User: The target is a VOC domain-containing protein from Marinomonas.

Target sequence: MIKRFDGMVLTVSDVVRSQAFYKTVFNMEPITEGSCKGVRFEEQTIWLQSIGEELRHHALEGASHIVLLTILPPETLSEHFQSLQVELLEPPKDQGTFVMFLMHDLDRNLIAVKSLKQDD

Starting minibinder: GKKMSKKSRKKLAKAAKKLLKKAKKLAKAKEDGDKEKAKEIHKEAFSDADDIAKAYEKAAGKPNNAAMILLFRMVVAKPKDQEKILDKFLKYLQ

Modelled complex:
Amino acid sequence: MIKRFDGMVLTVSDVVRSQAFYKTVFNMEPITEGSCKGVRFEEQTIWLQSIGEELRHHALEGASHIVLLTILPPETLSEHFQSLQVELLEPPKDQGTFVMFLMHDLDRNLIAVKSLKQDD
Amino acid sequence: GKKMSKKSRKKLAKAAKKLLKKAKKLAKAKEDGDKEKAKEIHKEAFSDADDIAKAYEKAAGKPNNAAMILLFRMVVAKPKDQEKILDKFLKYLQ
Repeated sequence: MIKRFDGMVLTVSDVVRSQAFYKTVFNMEPITEGSCKGVRFEEQTIWLQSIGEELRHHALEGASHIVLLTILPPETLSEHFQSLQVELLEPPKDQGTFVMFLMHDLDRNLIAVKSLKQDD
Repeated sequence: GKKMSKKSRKKLAKAAKKLLKKAKKLAKAKEDGDKEKAKEIHKEAFSDADDIAKAYEKAAGKPNNAAMILLFRMVVAKPKDQEKILDKFLKYLQ
């Protein structure tokens, strides 16, 4: 029946600035389909919706918690965030098979990035 | 190695060598202390690495994380290691 997670809707203060953030930090591709704007990666979409343009819901700033998985080893990911001057909320946490990186987006939505430790 | 067309192998090798040149420019910007230039080159280089990684997967017909990771590692590597990382990536094209 259900194949995979296809996408989600994220409420943000500025759709275009959020597209740029997700493109810059995560290399997610900005998309526009009709009146809808978002970012796309690996056949998944984060649709971006402006505060006050929600059809049925009014989300608070920082209401979302996004968990991402990357193939990049922790050292490579750490250097990437450092080079882009991305502020981590805490030092990366070693959780056994992965290292977890915590940050905010532009609207204080929580982003957890799981970086799998490379064998050998 | 995985079977790729000869045309795809040449295109990917050219792109990876171009990425190495950009990674060397990034290392120079860091050495010069030009933080804003380094940030812009890093952003472009990581985007280029991801484009090459996607092109590799399409040409190979399947993902190869070990090969794809090398492209990103080349961008952030110390200058002394960058060409060795490129050589490892080129072996995956054979």

Expert: The structures and binding outcomes here are all model predictions, so experiments might show something different.

User: I'm curious whether F72R leaves the target bound more firmly than our reference, the starting design, does.

Expert: No, it is predicted to bind far less firmly, so the reference stays. The binder's Phe72, on helix 3, rests against Leu72 in a target loop. With arginine there, no reliable binding pose emerges. A flexible, charged side chain is probably a poor substitute for a flat, nonpolar ring against leucine.

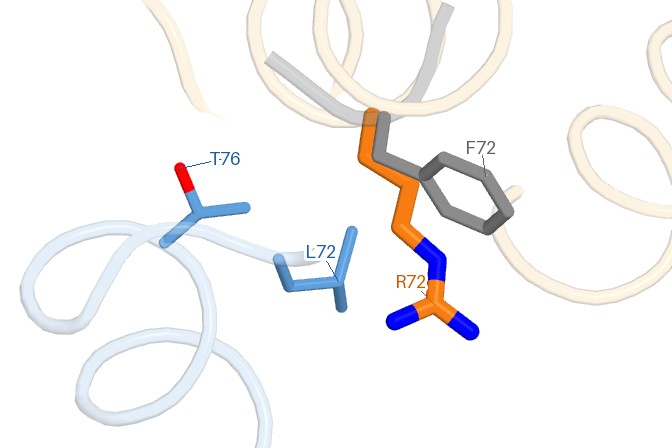
F72R laid onto the reference pose, with the old side chain gray, the new one orange, and target Leu72 and Thr76 blue. Here and below, any dashes link polar atoms that lie close in one sampled model; the text goes by what most predictions agree on, which may be fewer bonds.

User: Should the F46E design be considered a downgrade from the reference?

Expert: Yes, a predicted downgrade, and it is dropped. Phe46, on the binder's helix 2, lies against target Leu72 and His80, whereas the glutamate design cannot be placed with confidence. The likely cost is trading a broad hydrophobic surface for a carboxylate that prefers water.

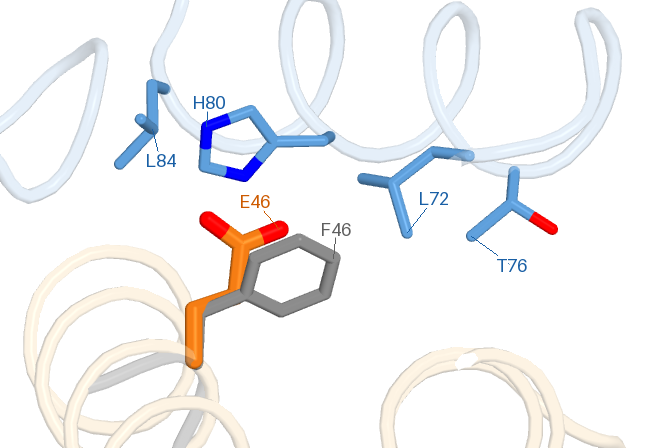
F46E laid onto the reference pose, near target Leu72, Thr76, His80 and Leu84.

User: Does the F72E design bind less well than the reference?

Expert: Yes, far less well in the predictions, so Phe72 stays. Glutamate replaces the ring that meets target Leu72, and the pose again becomes uncertain. Both a positive and a negative charge fare badly here, which suggests that the loss of nonpolar packing matters more than the sign of the charge.

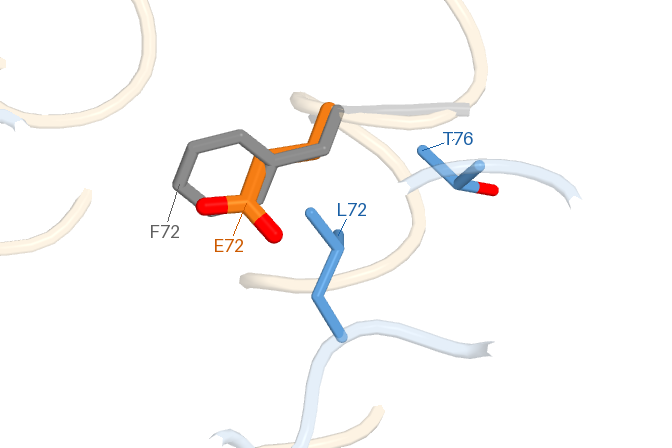
F72E beside target Leu72 and Thr76.

User: What verdict would you give F72M?

Expert: Unfavourable; predicted binding falls sharply, and the edit is discarded. Methionine is hydrophobic and could in principle cover target Leu72, yet this design also lacks a dependable pose. Hydrophobicity alone therefore seems insufficient. The size and rigidity of the phenylalanine ring may be what arginine, glutamate and methionine all fail to supply.

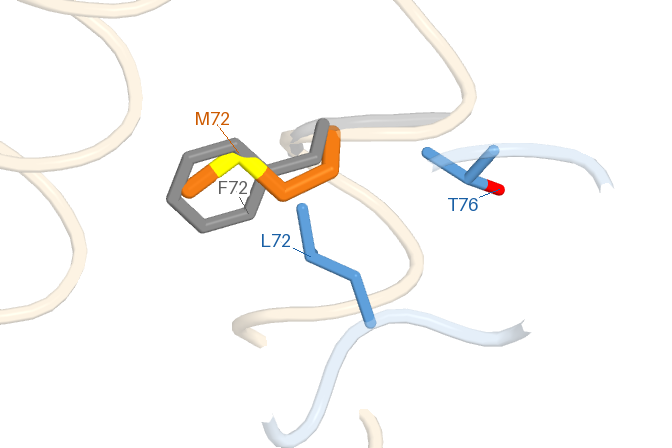
F72M superimposed on the reference pose, with target Leu72 and Thr76.

User: Would I69Y be a gain or a loss for binding?

Expert: A large predicted loss, so Ile69 remains. This binder residue on helix 3 nestles against Ile71 and Pro73 in the target loop. With tyrosine, the arrangement of the complex is uncertain. Its longer, hydroxyl-tipped ring may not fit a nonpolar patch that suits a compact, branched side chain.

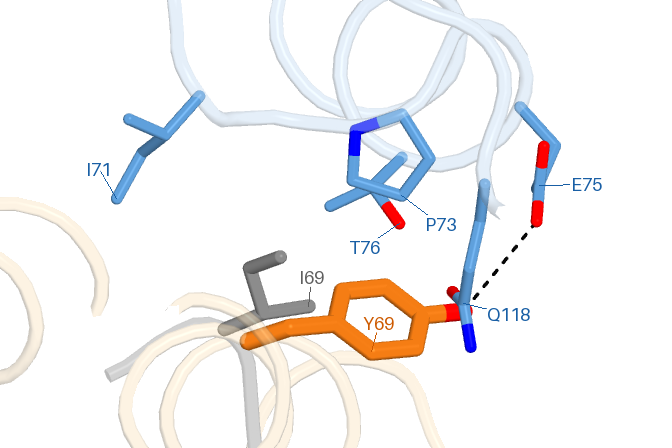
I69Y among target Ile71, Pro73, Glu75, Thr76 and Gln118.

User: Summarise the binding consequence of P79S.

Expert: Enhanced binding is predicted, and this design becomes the reference. Neither proline nor serine at position 79, on the binder's helix 4, keeps a steady contact with the target. Elsewhere, binder Lys43 gains packing against target Leu84. Serine frees the backbone from proline's ring and may let the helices settle differently, though that indirect route is only an inference.

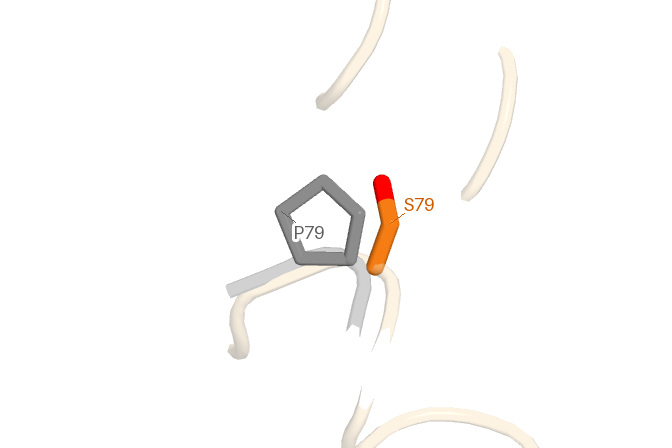
P79S, with no target residue close enough to be drawn.

User: I'd appreciate your insight on whether F46L holds the target more firmly than the reference does.

Expert: No, much less firmly by prediction, and it is set aside. In the reference, binder Phe46 touches target Leu72 and His80 and has a backbone hydrogen bond with target Asn27. The leucine design gives no trustworthy pose. Leucine is nonpolar too, but its shorter, forked shape may not reach across the same surface.

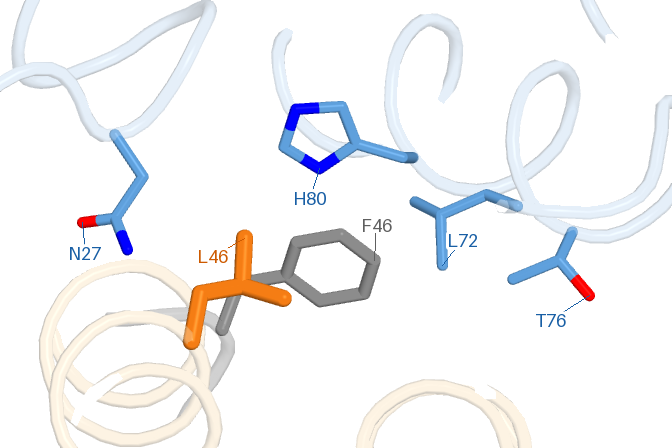
F46L with target Asn27, Leu72, Thr76 and His80.

User: I would like to know whether D50Q counts as a downgrade.

Expert: No, it is a predicted upgrade, and it joins P79S in the reference. Position 50, on the binder's helix 2, leans on the target's loop residue Asn27 both before and after the edit, so the contacts do not settle the reason. A longer, neutral amide may sit against asparagine more comfortably than a charged aspartate does.

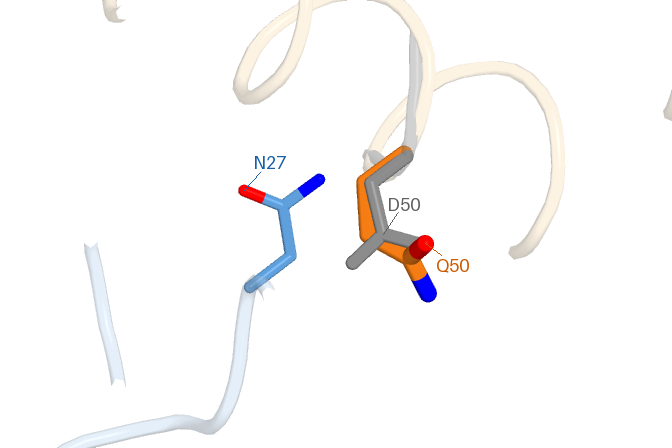
D50Q next to target Asn27.

User: Does the K30R design bind less well than the reference?

Expert: Yes, it is modelled to bind far less well, so Lys30 is retained. This residue on the binder's helix 1 only grazes target Ser83, and arginine does the same while keeping the positive charge. The contacts do not explain so large a drop.

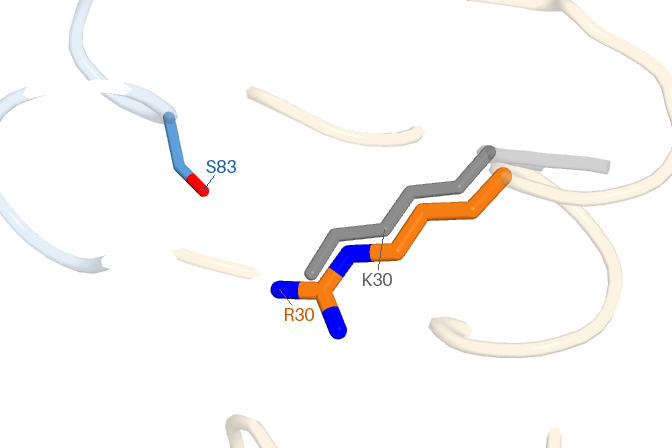
K30R near target Ser83.

User: What is your verdict on K43I?

Expert: Favourable; predicted binding goes up, and the reference now carries K43I/D50Q/P79S. On the binder's helix 2, Lys43 lies against target Thr24 and Leu84, both in helices. Isoleucine keeps those partners, plausibly offering a better nonpolar match without bringing a charge into the interface. The improvement comes even though binder Phe46 loses its contact with target Leu72.

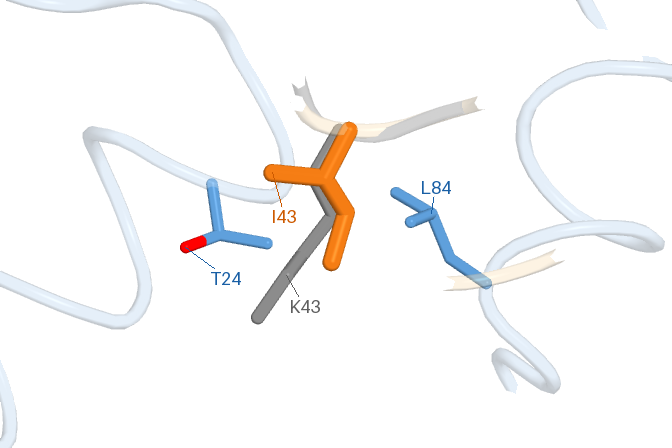
K43I with target Thr24 and Leu84.

User: Would F46M be a gain or a loss?

Expert: Neither one in the predictions, so the reference keeps Phe46. Methionine preserves both the packing against target His80 and the backbone hydrogen bond with target Asn27. Its long, flexible, nonpolar chain may follow the ring's path in a way that leucine and glutamate cannot. Those edits belong to earlier references, however, so the comparison is imperfect.

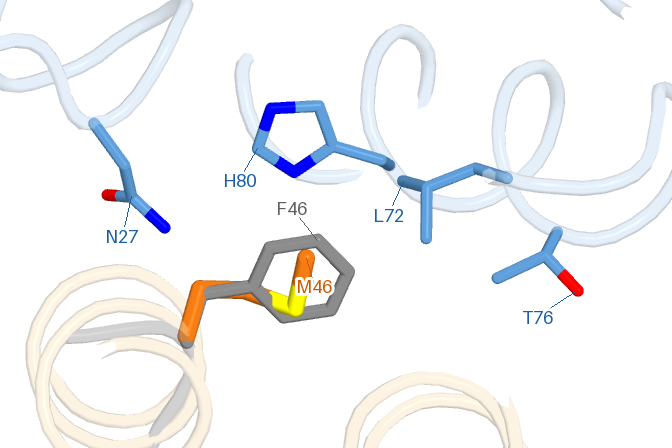
F46M among target Asn27, Leu72, Thr76 and His80.

User: Sum up what D87N does to binding.

Expert: Computed binding is essentially unaltered, and the edit is not carried forward. Position 87, on the binder's helix 4, has no lasting target contact as either aspartate or asparagine, which is consistent with its charge mattering little.

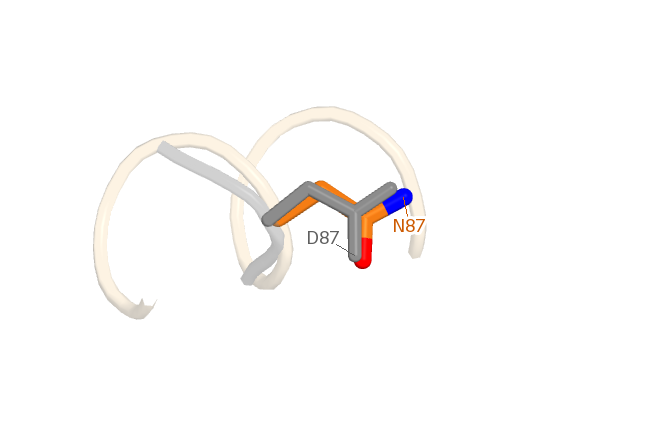
D87N, with no target residue within drawing range.

User: I'm curious whether V76Y leaves the target bound more firmly.

Expert: No, far less firmly according to the model, so Val76 stays. From the binder's helix 3, valine meets Thr76 and Glu79 on a target helix. Tyrosine keeps both and adds packing and a hydrogen bond with target His80. Meanwhile, binder Phe46 loses its backbone hydrogen bond with target Asn27 and gains packing against target Asn27 and Leu72, and binder Ile69 reaches target Gln118. The bulky ring may shift the interface into a poorer fit despite the added contacts.

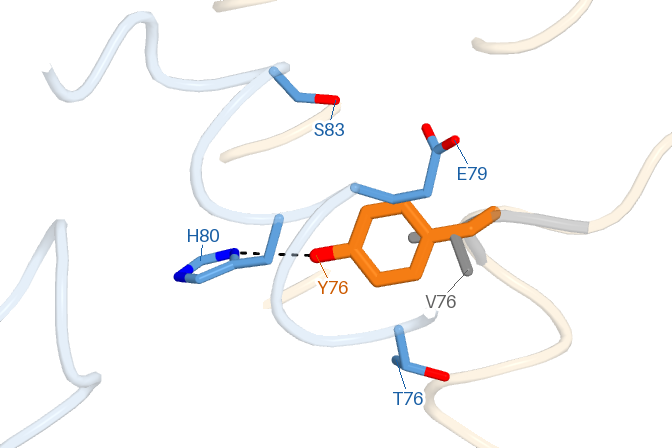
V76Y facing target Thr76, Glu79, His80 and Ser83.

User: Should D51K be considered a downgrade from the reference?

Expert: No, it is predicted to be essentially a lateral move, and Asp51 remains. Although it follows Gln50 on the binder's helix 2, neither aspartate nor lysine here engages the target steadily. That is probably why even a charge reversal is tolerated.

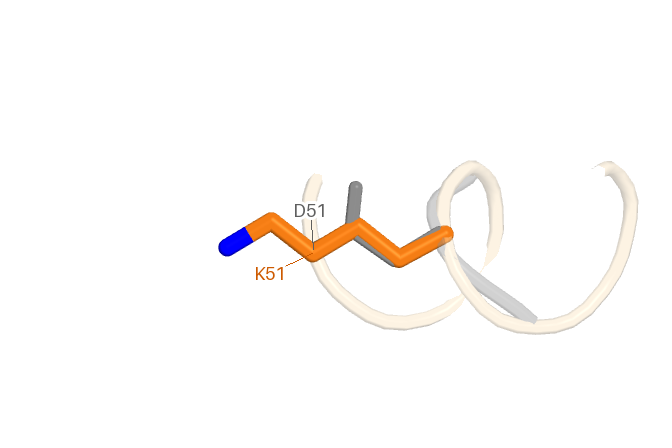
D51K, with no target residue near enough to show.

User: Does the I43L design bind less well than the reference?

Expert: Yes, predicted binding is much weaker, so Ile43 is kept. Leucine still touches target Thr24 and Leu84, while binder Gln50 gains a hydrogen bond to target Asn27 and binder Ile69 picks up target Gln118. These contacts do not account for the loss. Isoleucine branches closer to the backbone than leucine, and that shape may fit better than either leucine or the unbranched lysine.

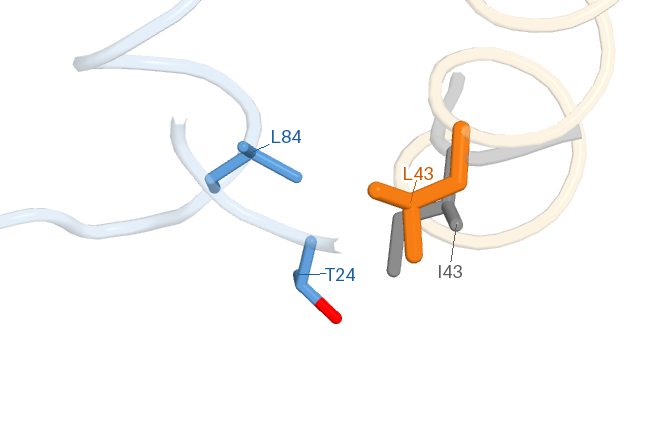
I43L beside target Thr24 and Leu84.

User: What verdict does H42I get?

Expert: Unfavourable; expected binding goes down steeply, and the reference stands. His42, on the binder's helix 2, sits against target His80, Ser83 and Leu84 and forms a hydrogen bond with that histidine. Isoleucine keeps the packing partners, but its side chain cannot make the bond. A new salt bridge between binder Lys30 and target Glu79 does not make up the difference, which suggests that histidine's polar ring is valuable here.

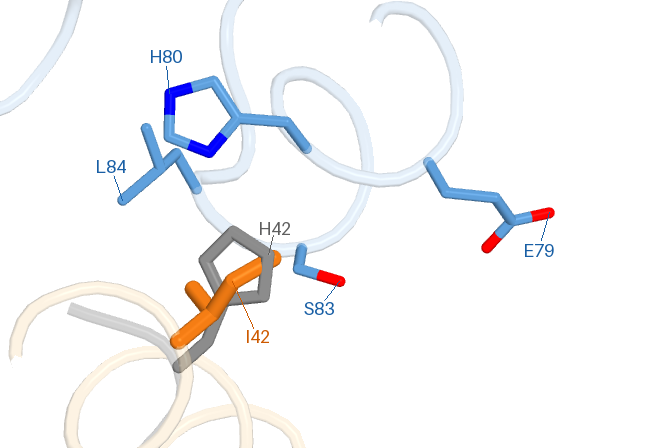
H42I with target Glu79, His80, Ser83 and Leu84.

User: Would H42Y be a gain or a loss?

Expert: A predicted loss, so His42 stays. Tyrosine keeps the same packing partners and a hydrogen bond to target His80. Binder Lys39 gains contact with target Gln85, but binder Phe46 loses its backbone bond with target Asn27, and binder Val76 parts from target Thr76. Hydrogen bonding alone thus seems insufficient, and the longer ring may nudge neighbouring contacts out of place.

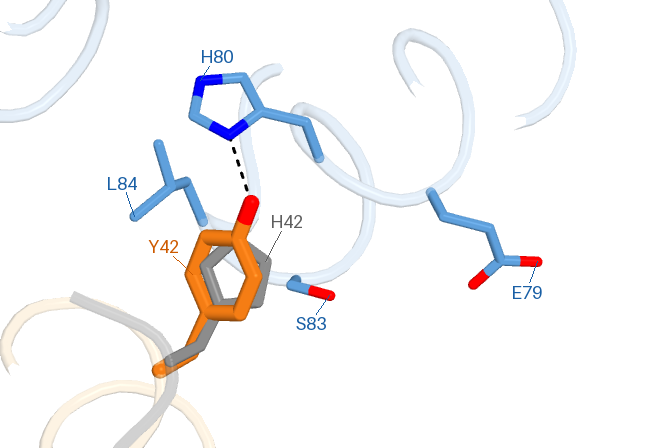
H42Y against target Glu79, His80, Ser83 and Leu84.

User: Summarise the effect of S47T on binding.

Expert: Binding is predicted to be about the same, and Ser47 is retained. On the binder's helix 2, serine only brushes target Asn27, and threonine only brushes target Lys23 and Asn27. The extra methyl group presumably buries too little surface to matter.

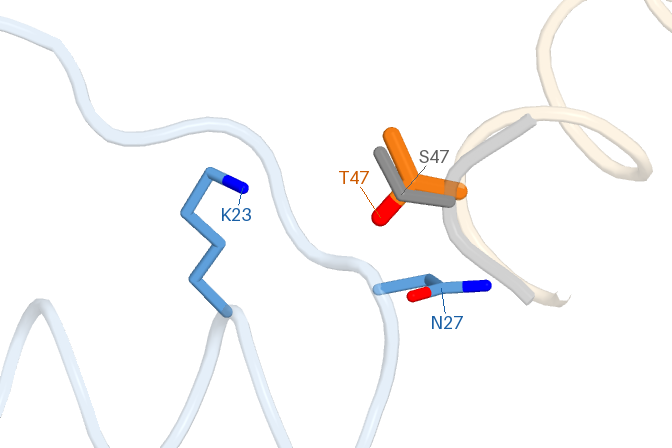
S47T near target Lys23 and Asn27.

User: I'd value your view on whether A15S holds the target more firmly than the reference does.

Expert: No, about as firmly in the predictions, so the edit is left out. Position 15, on the binder's helix 1, makes no persistent target contact as alanine or serine, so the added hydroxyl has no evident partner across the interface.

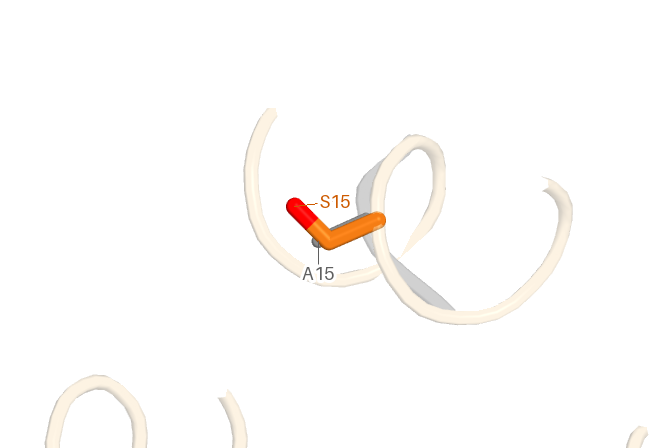
A15S, with no target residue close enough to appear.

User: Which design comes out best overall?

Expert: The K43I/D50Q/P79S design does. It is predicted to bind far better than the starting design, and its interface is modelled with confidence.

Final sequence: GKKMSKKSRKKLAKAAKKLLKKAKKLAKAKEDGDKEKAKEIHIEAFSDAQDIAKAYEKAAGKPNNAAMILLFRMVVAKSKDQEKILDKFLKYLQ

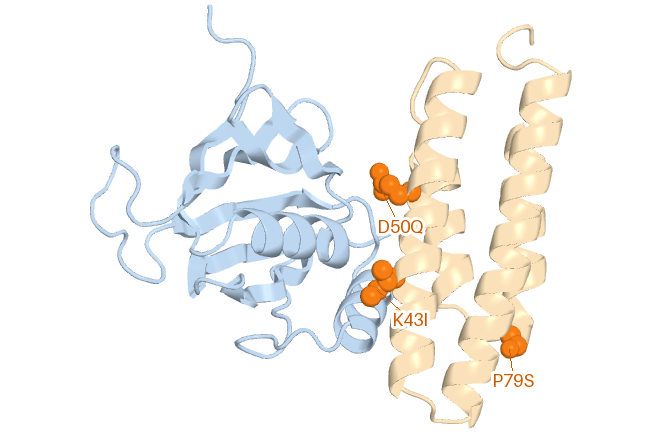
The whole final complex, with the target pale blue, the binder pale orange and the side chains changed by K43I/D50Q/P79S as orange spheres.

User: What does this target want from a binder?

Expert: The predictions favour closely fitted side chains on binder helices 2 and 3. On helix 2, they favour histidine at 42, a compact polar ring that hydrogen-bonds to target His80, and isoleucine at 43 against target Thr24 and Leu84. Position 46 suits a nonpolar side chain with enough reach to cover target His80, either phenylalanine or methionine. At 50, neutral glutamine is preferred to aspartate beside target Asn27.

On helix 3, they favour isoleucine at 69 against target Ile71 and Pro73, the phenylalanine ring at 72 against target Leu72, and a small valine at 76 against target Thr76 and Glu79. Binder Lys39 and Asn65 also touch target Leu84 and Ile71, respectively, but no edit probes them. Outside the steady contacts, serine is preferred to proline at binder position 79.

The predictions argue against a charge at binder position 72, glutamate at 46, isoleucine at 42, and bulky tyrosine at 42, 69 or 76. They also caution against assuming that similar residues are interchangeable, since F72M, F46L, I43L and K30R all weaken computed binding sharply.